Client: The target is a bacterial ribonuclease HI family protein: MDKTTGAIVRSETDKGWWTLHTDGASQGNPGPAGAGAVLKDPAGVLFAKVSRSLGRATNNEAEYHALILGLEEAHKLAVDRLKIMLDSELVVRQVCGQYRVKNQRLRPLYTRVMDLLQDLEAYDILHIRREQNKEADALASAAASHGSEKGKMRFKKGD

The starting design is a 72-residue minibinder: SKEQEKKELIEKMRKNIKEMKKILEGFKEIVELIEAGKLEEAHYAAKEAKMAIDNLEDNMEDVFHLLDNLAQ

A model of the two together, with the target as the first chain:
């Protein structure tokens, strides 16, 4: 039911893009870590907030886990077109193929990201500034605070 | 701009220096644990130090590529 009969018809393609913001946080490298992701629909309305405690991880591992968390959520919602934004230039460049992934701990995470991206009809991945990623950062930071479950090791933590 | 890229590169390197100092402290702890005969704890500390070193190598690759771009 459209009141625009006789007007310029717009393609759904122009409005079908979801947005995903992700952030990983760690309290040391490695340290207690968390992942956060925020998904918004094509109208820009908040649709989902997800987070996960990661236990001990490096900051780069946490960024990858956050990207995976967000992509898995988009997959559950049958999102077809996704604009992905995060403040890790390293991860963006690795996913875009500009940097090799040499780190054995990052390789399986990278592979999982690429598998999830293949399920999308279209995607764009962009580096953004930390100031533009505050919602995801808050989720990740909160989840990192709950991820400190290591036993009583004598090993000194960077706290 | 080239000046902004230089500032960002310096900030990345300052973070890397901070992480290297933490790795150094981890190495000292590994030595202390070995000397104390606490080999299970030393092994765990070494695993954590290795994770930090691998993470720093990833960050240095980023710095290397940015420097390569600026040097051209």

Where do they meet?

Consultant: The binder's second helix runs across target Pro30, Arg56, Thr58 to Asn60, Tyr99, Lys102 and Asn103, while its first helix reaches target Asn29 and Glu89. All structures and binding outcomes here are computed, with no measurements behind them.

Client: What does Gln4Glu do? That first-helix glutamine grazes target Arg129.

Consultant: Computed binding stays about level. The glutamate finds no lasting partner, and the start remains the working design.

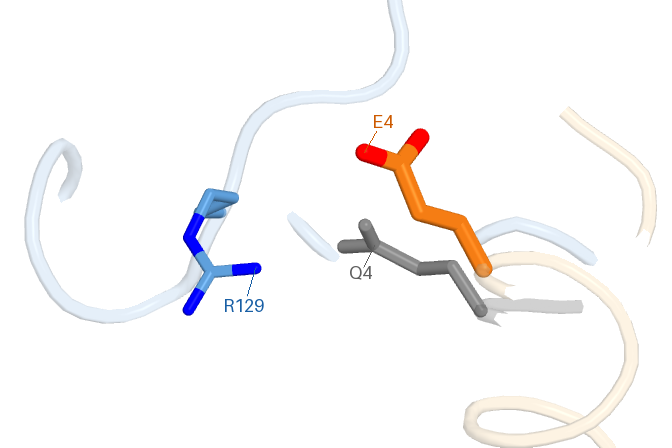
Gln4Glu near target Arg129, with the old side chain gray, the new one orange and the target's residues blue. Here and below, any dashes link polar atoms that lie close in one sampled model; some don't hold up in repeat predictions, and the text doesn't count them.

Client: And Glu8Asp + Asp62His? In the first helix, Glu8 has no steady contact. In the second, Asp62 touches and hydrogen-bonds to target Tyr99, close to target Glu89.

Consultant: Computed binding goes up, and both changes enter the working design. Asp8 forms a salt bridge with target Arg129. His62 keeps the hydrogen bond and rests against target Glu89, Leu90 and Tyr99. Relieving repulsion between two acids plausibly helps, as may the new bridge, but their contributions cannot be separated.

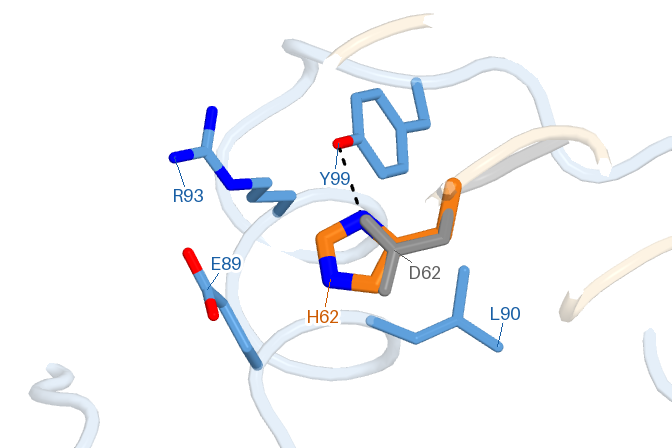
Asp62His among target Glu89, Leu90, Arg93 and Tyr99.

Client: Binder Glu19, in the first helix, leans on target Asn29 and hydrogen-bonds to it. What about Glu19Met?

Consultant: The prediction hardly moves, so Glu19 stays. Methionine only brushes Asn29. Elsewhere, gains and losses may cancel: hydrogen bonds appear to target Arg56 and Asn29, while one to Thr58 and a contact with Pro30 disappear.

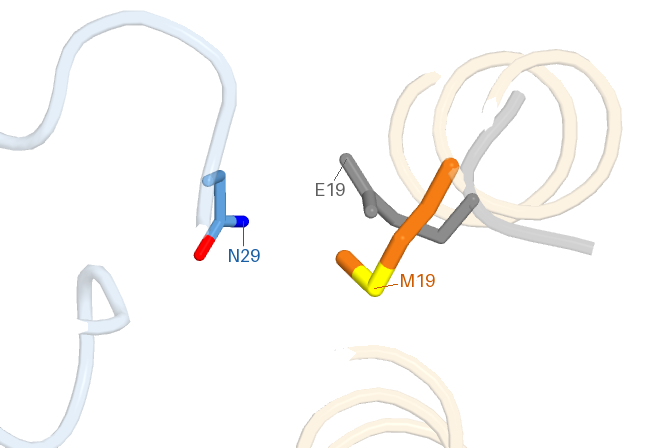
Glu19Met beside target Asn29.

Client: And Glu40Tyr, at a second-helix position with no stable target contact?

Consultant: Expected affinity is essentially unchanged, and the change is left out. Tyrosine does not engage the target either.

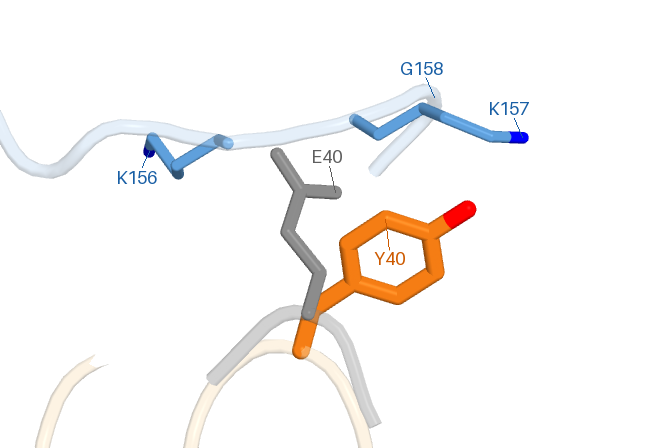
Glu40Tyr with target Lys156, Lys157 and Gly158.

Client: Late in the second helix, His65 lies against target Tyr99. How does His65Val fare?

Consultant: It comes out behind in the prediction. Valine still touches Tyr99, but a small branched group may match that aromatic ring less well than a flat imidazole does.

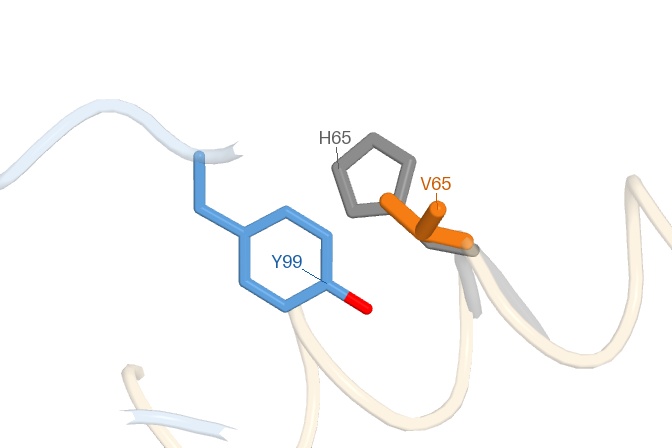
His65Val beside target Tyr99.

Client: What about Glu19Tyr + Glu48Gly? Glu19 bonds to target Asn29, while second-helix Glu48 touches target Pro30 and forms a salt bridge with Arg56.

Consultant: Computed binding goes down sharply, and the binder has no reliable placement. Glycine removes a side chain and can loosen a helix, while tyrosine adds bulk. Either could be responsible.

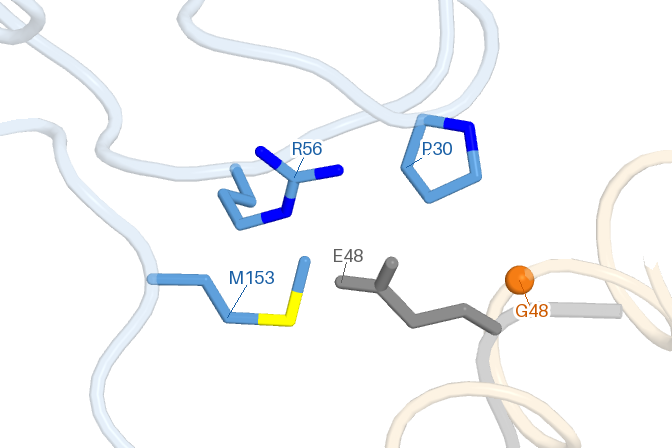
Glu48Gly overlaid on the earlier design's pose, near target Pro30, Arg56 and Met153.

Client: And Glu40Pro + Ala52Val? Glu40 has no regular partner, and Ala52, midway along the second helix, skims target Asn29 and Pro30.

Consultant: This pair is expected to reduce affinity. Pro40 remains unengaged and Val52 skims the same loop, but binder Glu19 and Glu48 lose their packing against it. Proline may distort the helix, or valine may nudge the loop away.

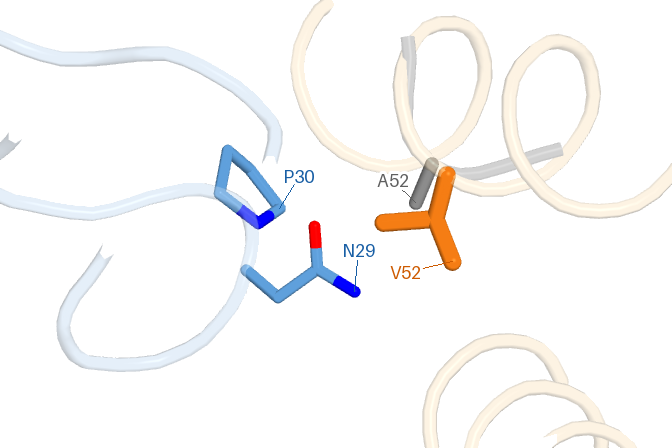
Ala52Val beside target Asn29 and Pro30.

Client: Binder Asn55, in the second helix, hydrogen-bonds to target Thr58, Asn59 and Asn60, nestling against Thr58 and Asn60. What happens with Asn55Thr?

Consultant: That candidate falls far behind in the prediction, with no dependable bound arrangement. Threonine is polar too, but its hydroxyl probably cannot replace an amide that donates and accepts several hydrogen bonds.

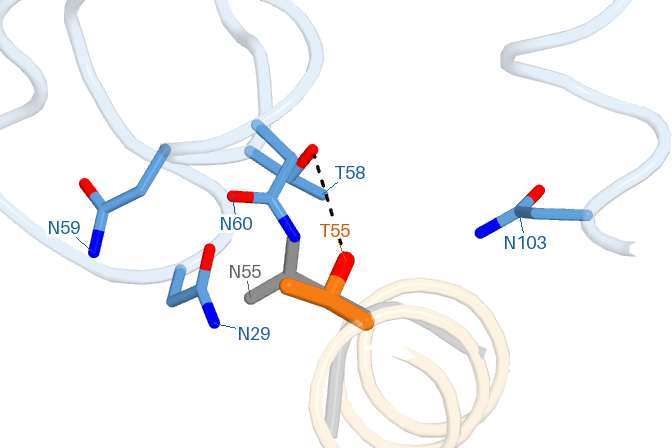
Asn55Thr with target Thr58, Asn59 and Asn60.

Client: And Asn55Gln, facing those same partners?

Consultant: Predicted binding again drops steeply, and the placement is uncertain. Glutamine retains the amide but holds it one carbon farther out, suggesting that reach matters as well as chemistry.

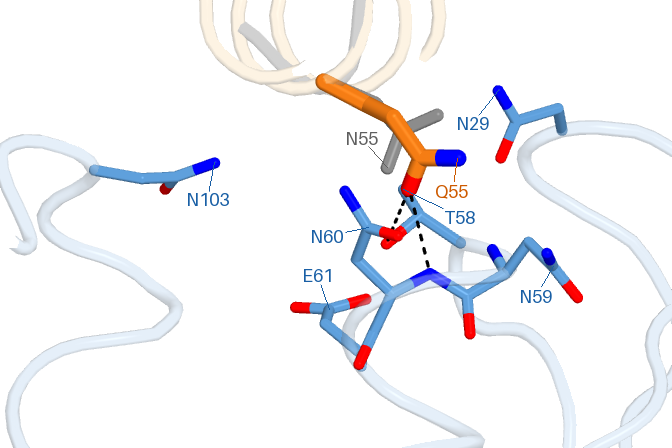
Asn55Gln with target Thr58, Asn59 and Asn60.

Client: What does His65Ser do at the contact with target Tyr99?

Consultant: Computed binding goes down. Serine maintains contact, but presumably offers the tyrosine less surface than a ring does.

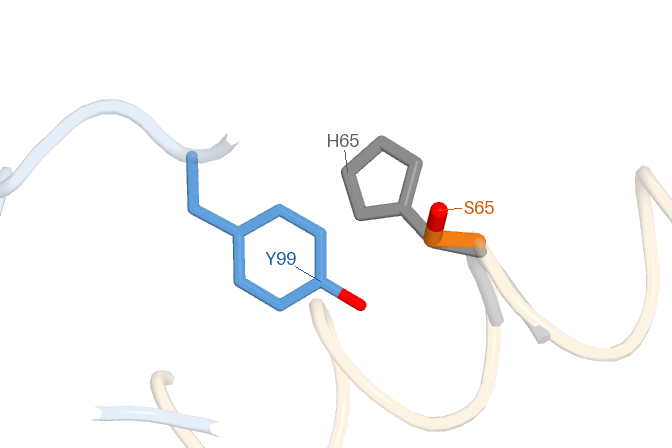
His65Ser beside target Tyr99.

Client: How about Glu48Ile, replacing the glutamate that meets target Pro30 and Arg56?

Consultant: It roughly ties in the prediction, so Glu48 stays. Isoleucine still lies against Pro30, but the salt bridge goes, as does binder Asn55's packing against target Asn60. The bridge seems dispensable when a side chain still covers the proline.

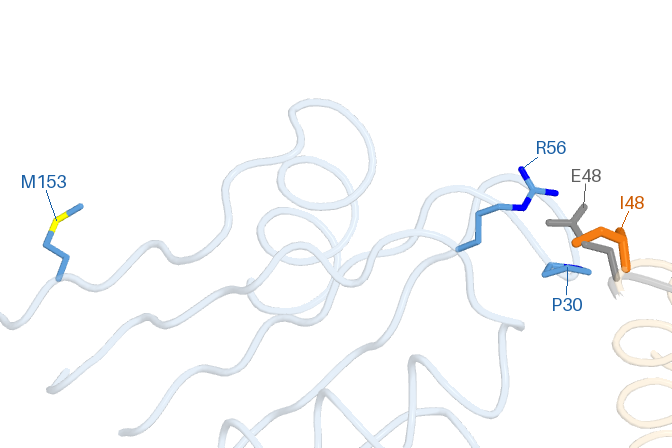
Glu48Ile near target Pro30, Arg56 and Met153.

Client: And His65Leu, again opposite target Tyr99?

Consultant: Expected affinity falls. Leucine touches the tyrosine, as valine and serine do, so contact alone does not explain the ranking. Histidine's flat, polar ring may be what suits this spot.

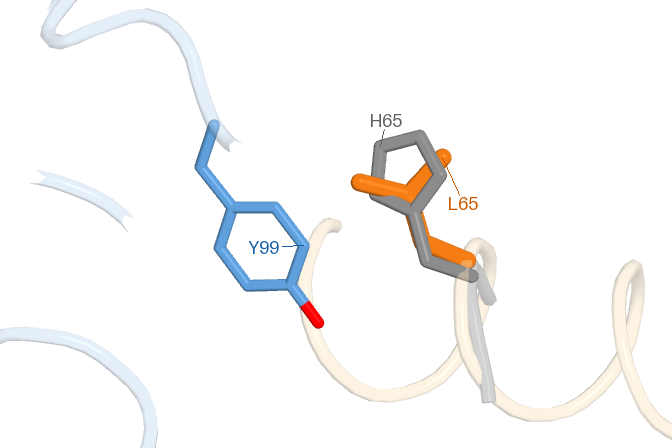
His65Leu beside target Tyr99.

Client: What about Ala52Leu, where the alanine lightly touches target Asn29 and Pro30?

Consultant: It is expected to reduce affinity greatly, and no convincing complex emerges. The helix probably passes too close to that target loop to accommodate leucine. A light contact need not mean spare room.

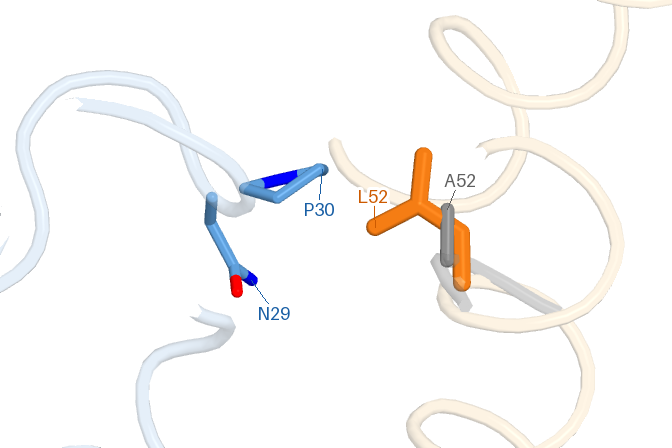
Ala52Leu beside target Asn29 and Pro30.

Client: On the second helix, Asp58 touches and hydrogen-bonds to target Asn103, and binder Glu61 forms a salt bridge with target Lys102. How does Asp58Leu + Glu61Leu do?

Consultant: Computed binding goes down heavily, leaving the binder's position unresolved. Leucine side chains can make neither polar interaction, a likely cause, though which loss matters more is unknown.

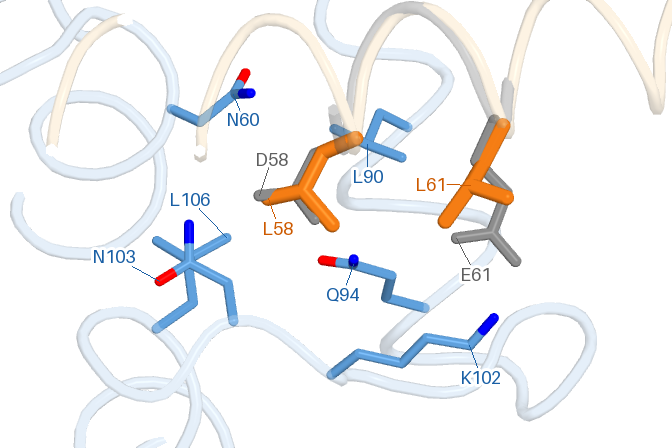
Asp58Leu + Glu61Leu overlaid on the earlier design's pose, near target Lys102 and Asn103.

Client: And Asn55Tyr, in place of the amide bonded to target Thr58, Asn59 and Asn60?

Consultant: It trails by a wide margin in the prediction. The ring presses against those residues and target Asn29, but the hydrogen bonds are gone. Packing apparently cannot substitute for them.

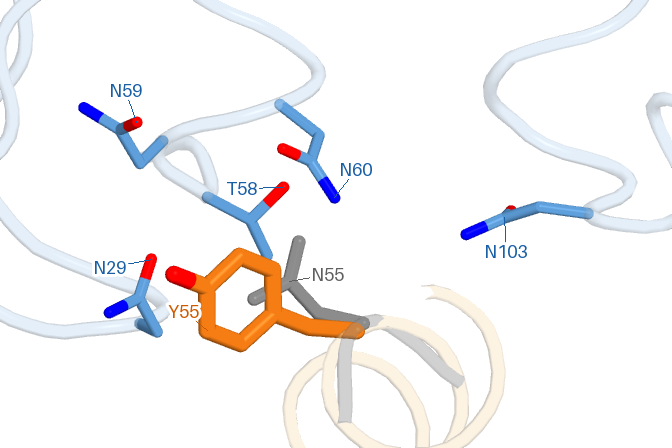
Asn55Tyr with target Asn29, Thr58, Asn59 and Asn60.

Client: What does Glu19Asp do, shortening the acid bonded to target Asn29?

Consultant: It comes out ahead in the prediction and joins the working design. Aspartate keeps the hydrogen bond, although binder Lys12 loses its bridge to target Glu89 and binder Asn55 its packing against target Asn60. The contacts do not explain the gain; perhaps a shorter side chain costs less flexibility to hold in place.

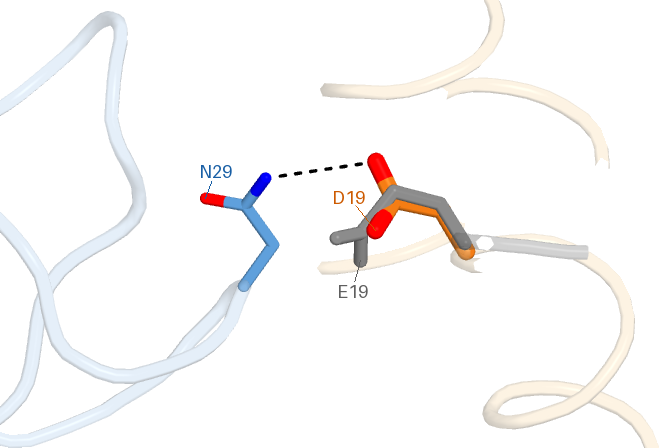
Glu19Asp beside target Asn29.

Client: Near the end of the second helix, Asn69 just reaches target Arg93. What about Asn69Glu?

Consultant: It is expected to enhance affinity and is carried forward. Glu69 makes a salt bridge with Arg93, probably because it supplies both negative charge and extra length.

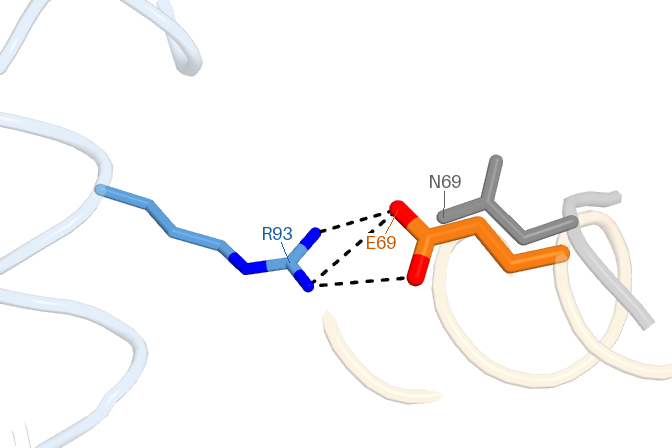
Asn69Glu beside target Arg93.

Client: And Ala52Thr + Asn59His? Ala52 brushes target Asn29 and Pro30, while the binder's own Asn59, on the same helix, hydrogen-bonds to target Asn60.

Consultant: This candidate lands far behind in the prediction, without a trustworthy pose. Both changes add bulk, so crowding or a lost hydrogen bond is plausible, but neither change can be singled out.

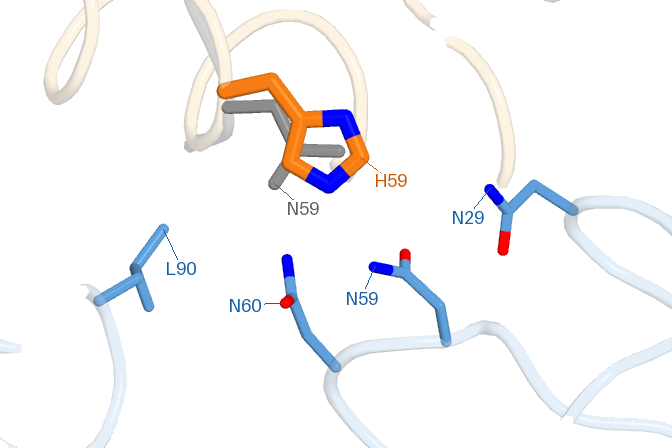
Asn59His overlaid on the earlier design's pose, near target Asn29, Asn59, Asn60 and Leu90.

Client: What about Glu29Asn + Glu69Asp? Binder Glu29, in the first helix, has no persistent contact, and Glu69 pairs with target Arg93.

Consultant: Computed binding goes down, so the working design stands. The new asparagine is unengaged and Asp69 keeps the bridge, while binder Met51 and Asn55 gain packing against target Thr58 and Asn60, respectively. These contacts leave the decline unexplained. Poorer bridge geometry is possible, as is weaker helix formation by either new residue.

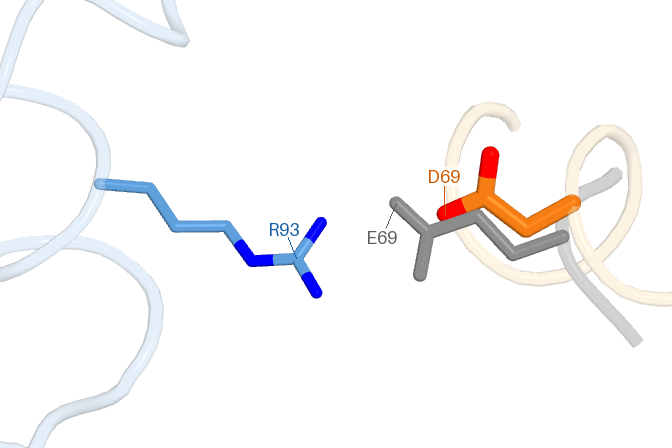
Glu69Asp beside target Arg93.

Client: Which design ranks highest overall?

Consultant: The one carrying Glu8Asp + Glu19Asp + Asp62His + Asn69Glu. Its predicted binding is far better than the start's, and its interface is modelled with confidence.

Its sequence is: SKEQEKKDLIEKMRKNIKDMKKILEGFKEIVELIEAGKLEEAHYAAKEAKMAIDNLEDNMEHVFHLLDELAQ

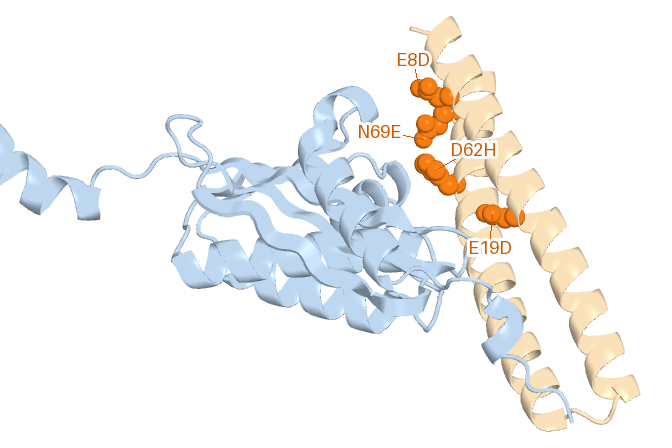
The whole final complex, with the target pale blue, the binder pale orange and side chains that differ from the start as orange spheres.

Client: What does this target want from a binder?

Consultant: The predictions favor a closely fitted polar center on the second helix, above all Asn55 bonded to target Thr58, Asn59 and Asn60, with a small alanine nearby at 52. They also favor keeping binder Asp58, Asn59 and Glu61 opposite target Asn103, Asn60 and Lys102, though that evidence comes from paired changes. Histidine at 65 suits target Tyr99.

Around that center, they favor Asp19 for target Asn29, Glu69 for target Arg93 and, taken together, His62 beside target Glu89 and Tyr99 with Asp8 at target Arg129. Binder position 48 accepts glutamate or isoleucine against target Pro30. They count against reshaping Asn55, putting bulk at 52, replacing the ring at 65 with a small or aliphatic side chain, and making both 58 and 61 hydrophobic.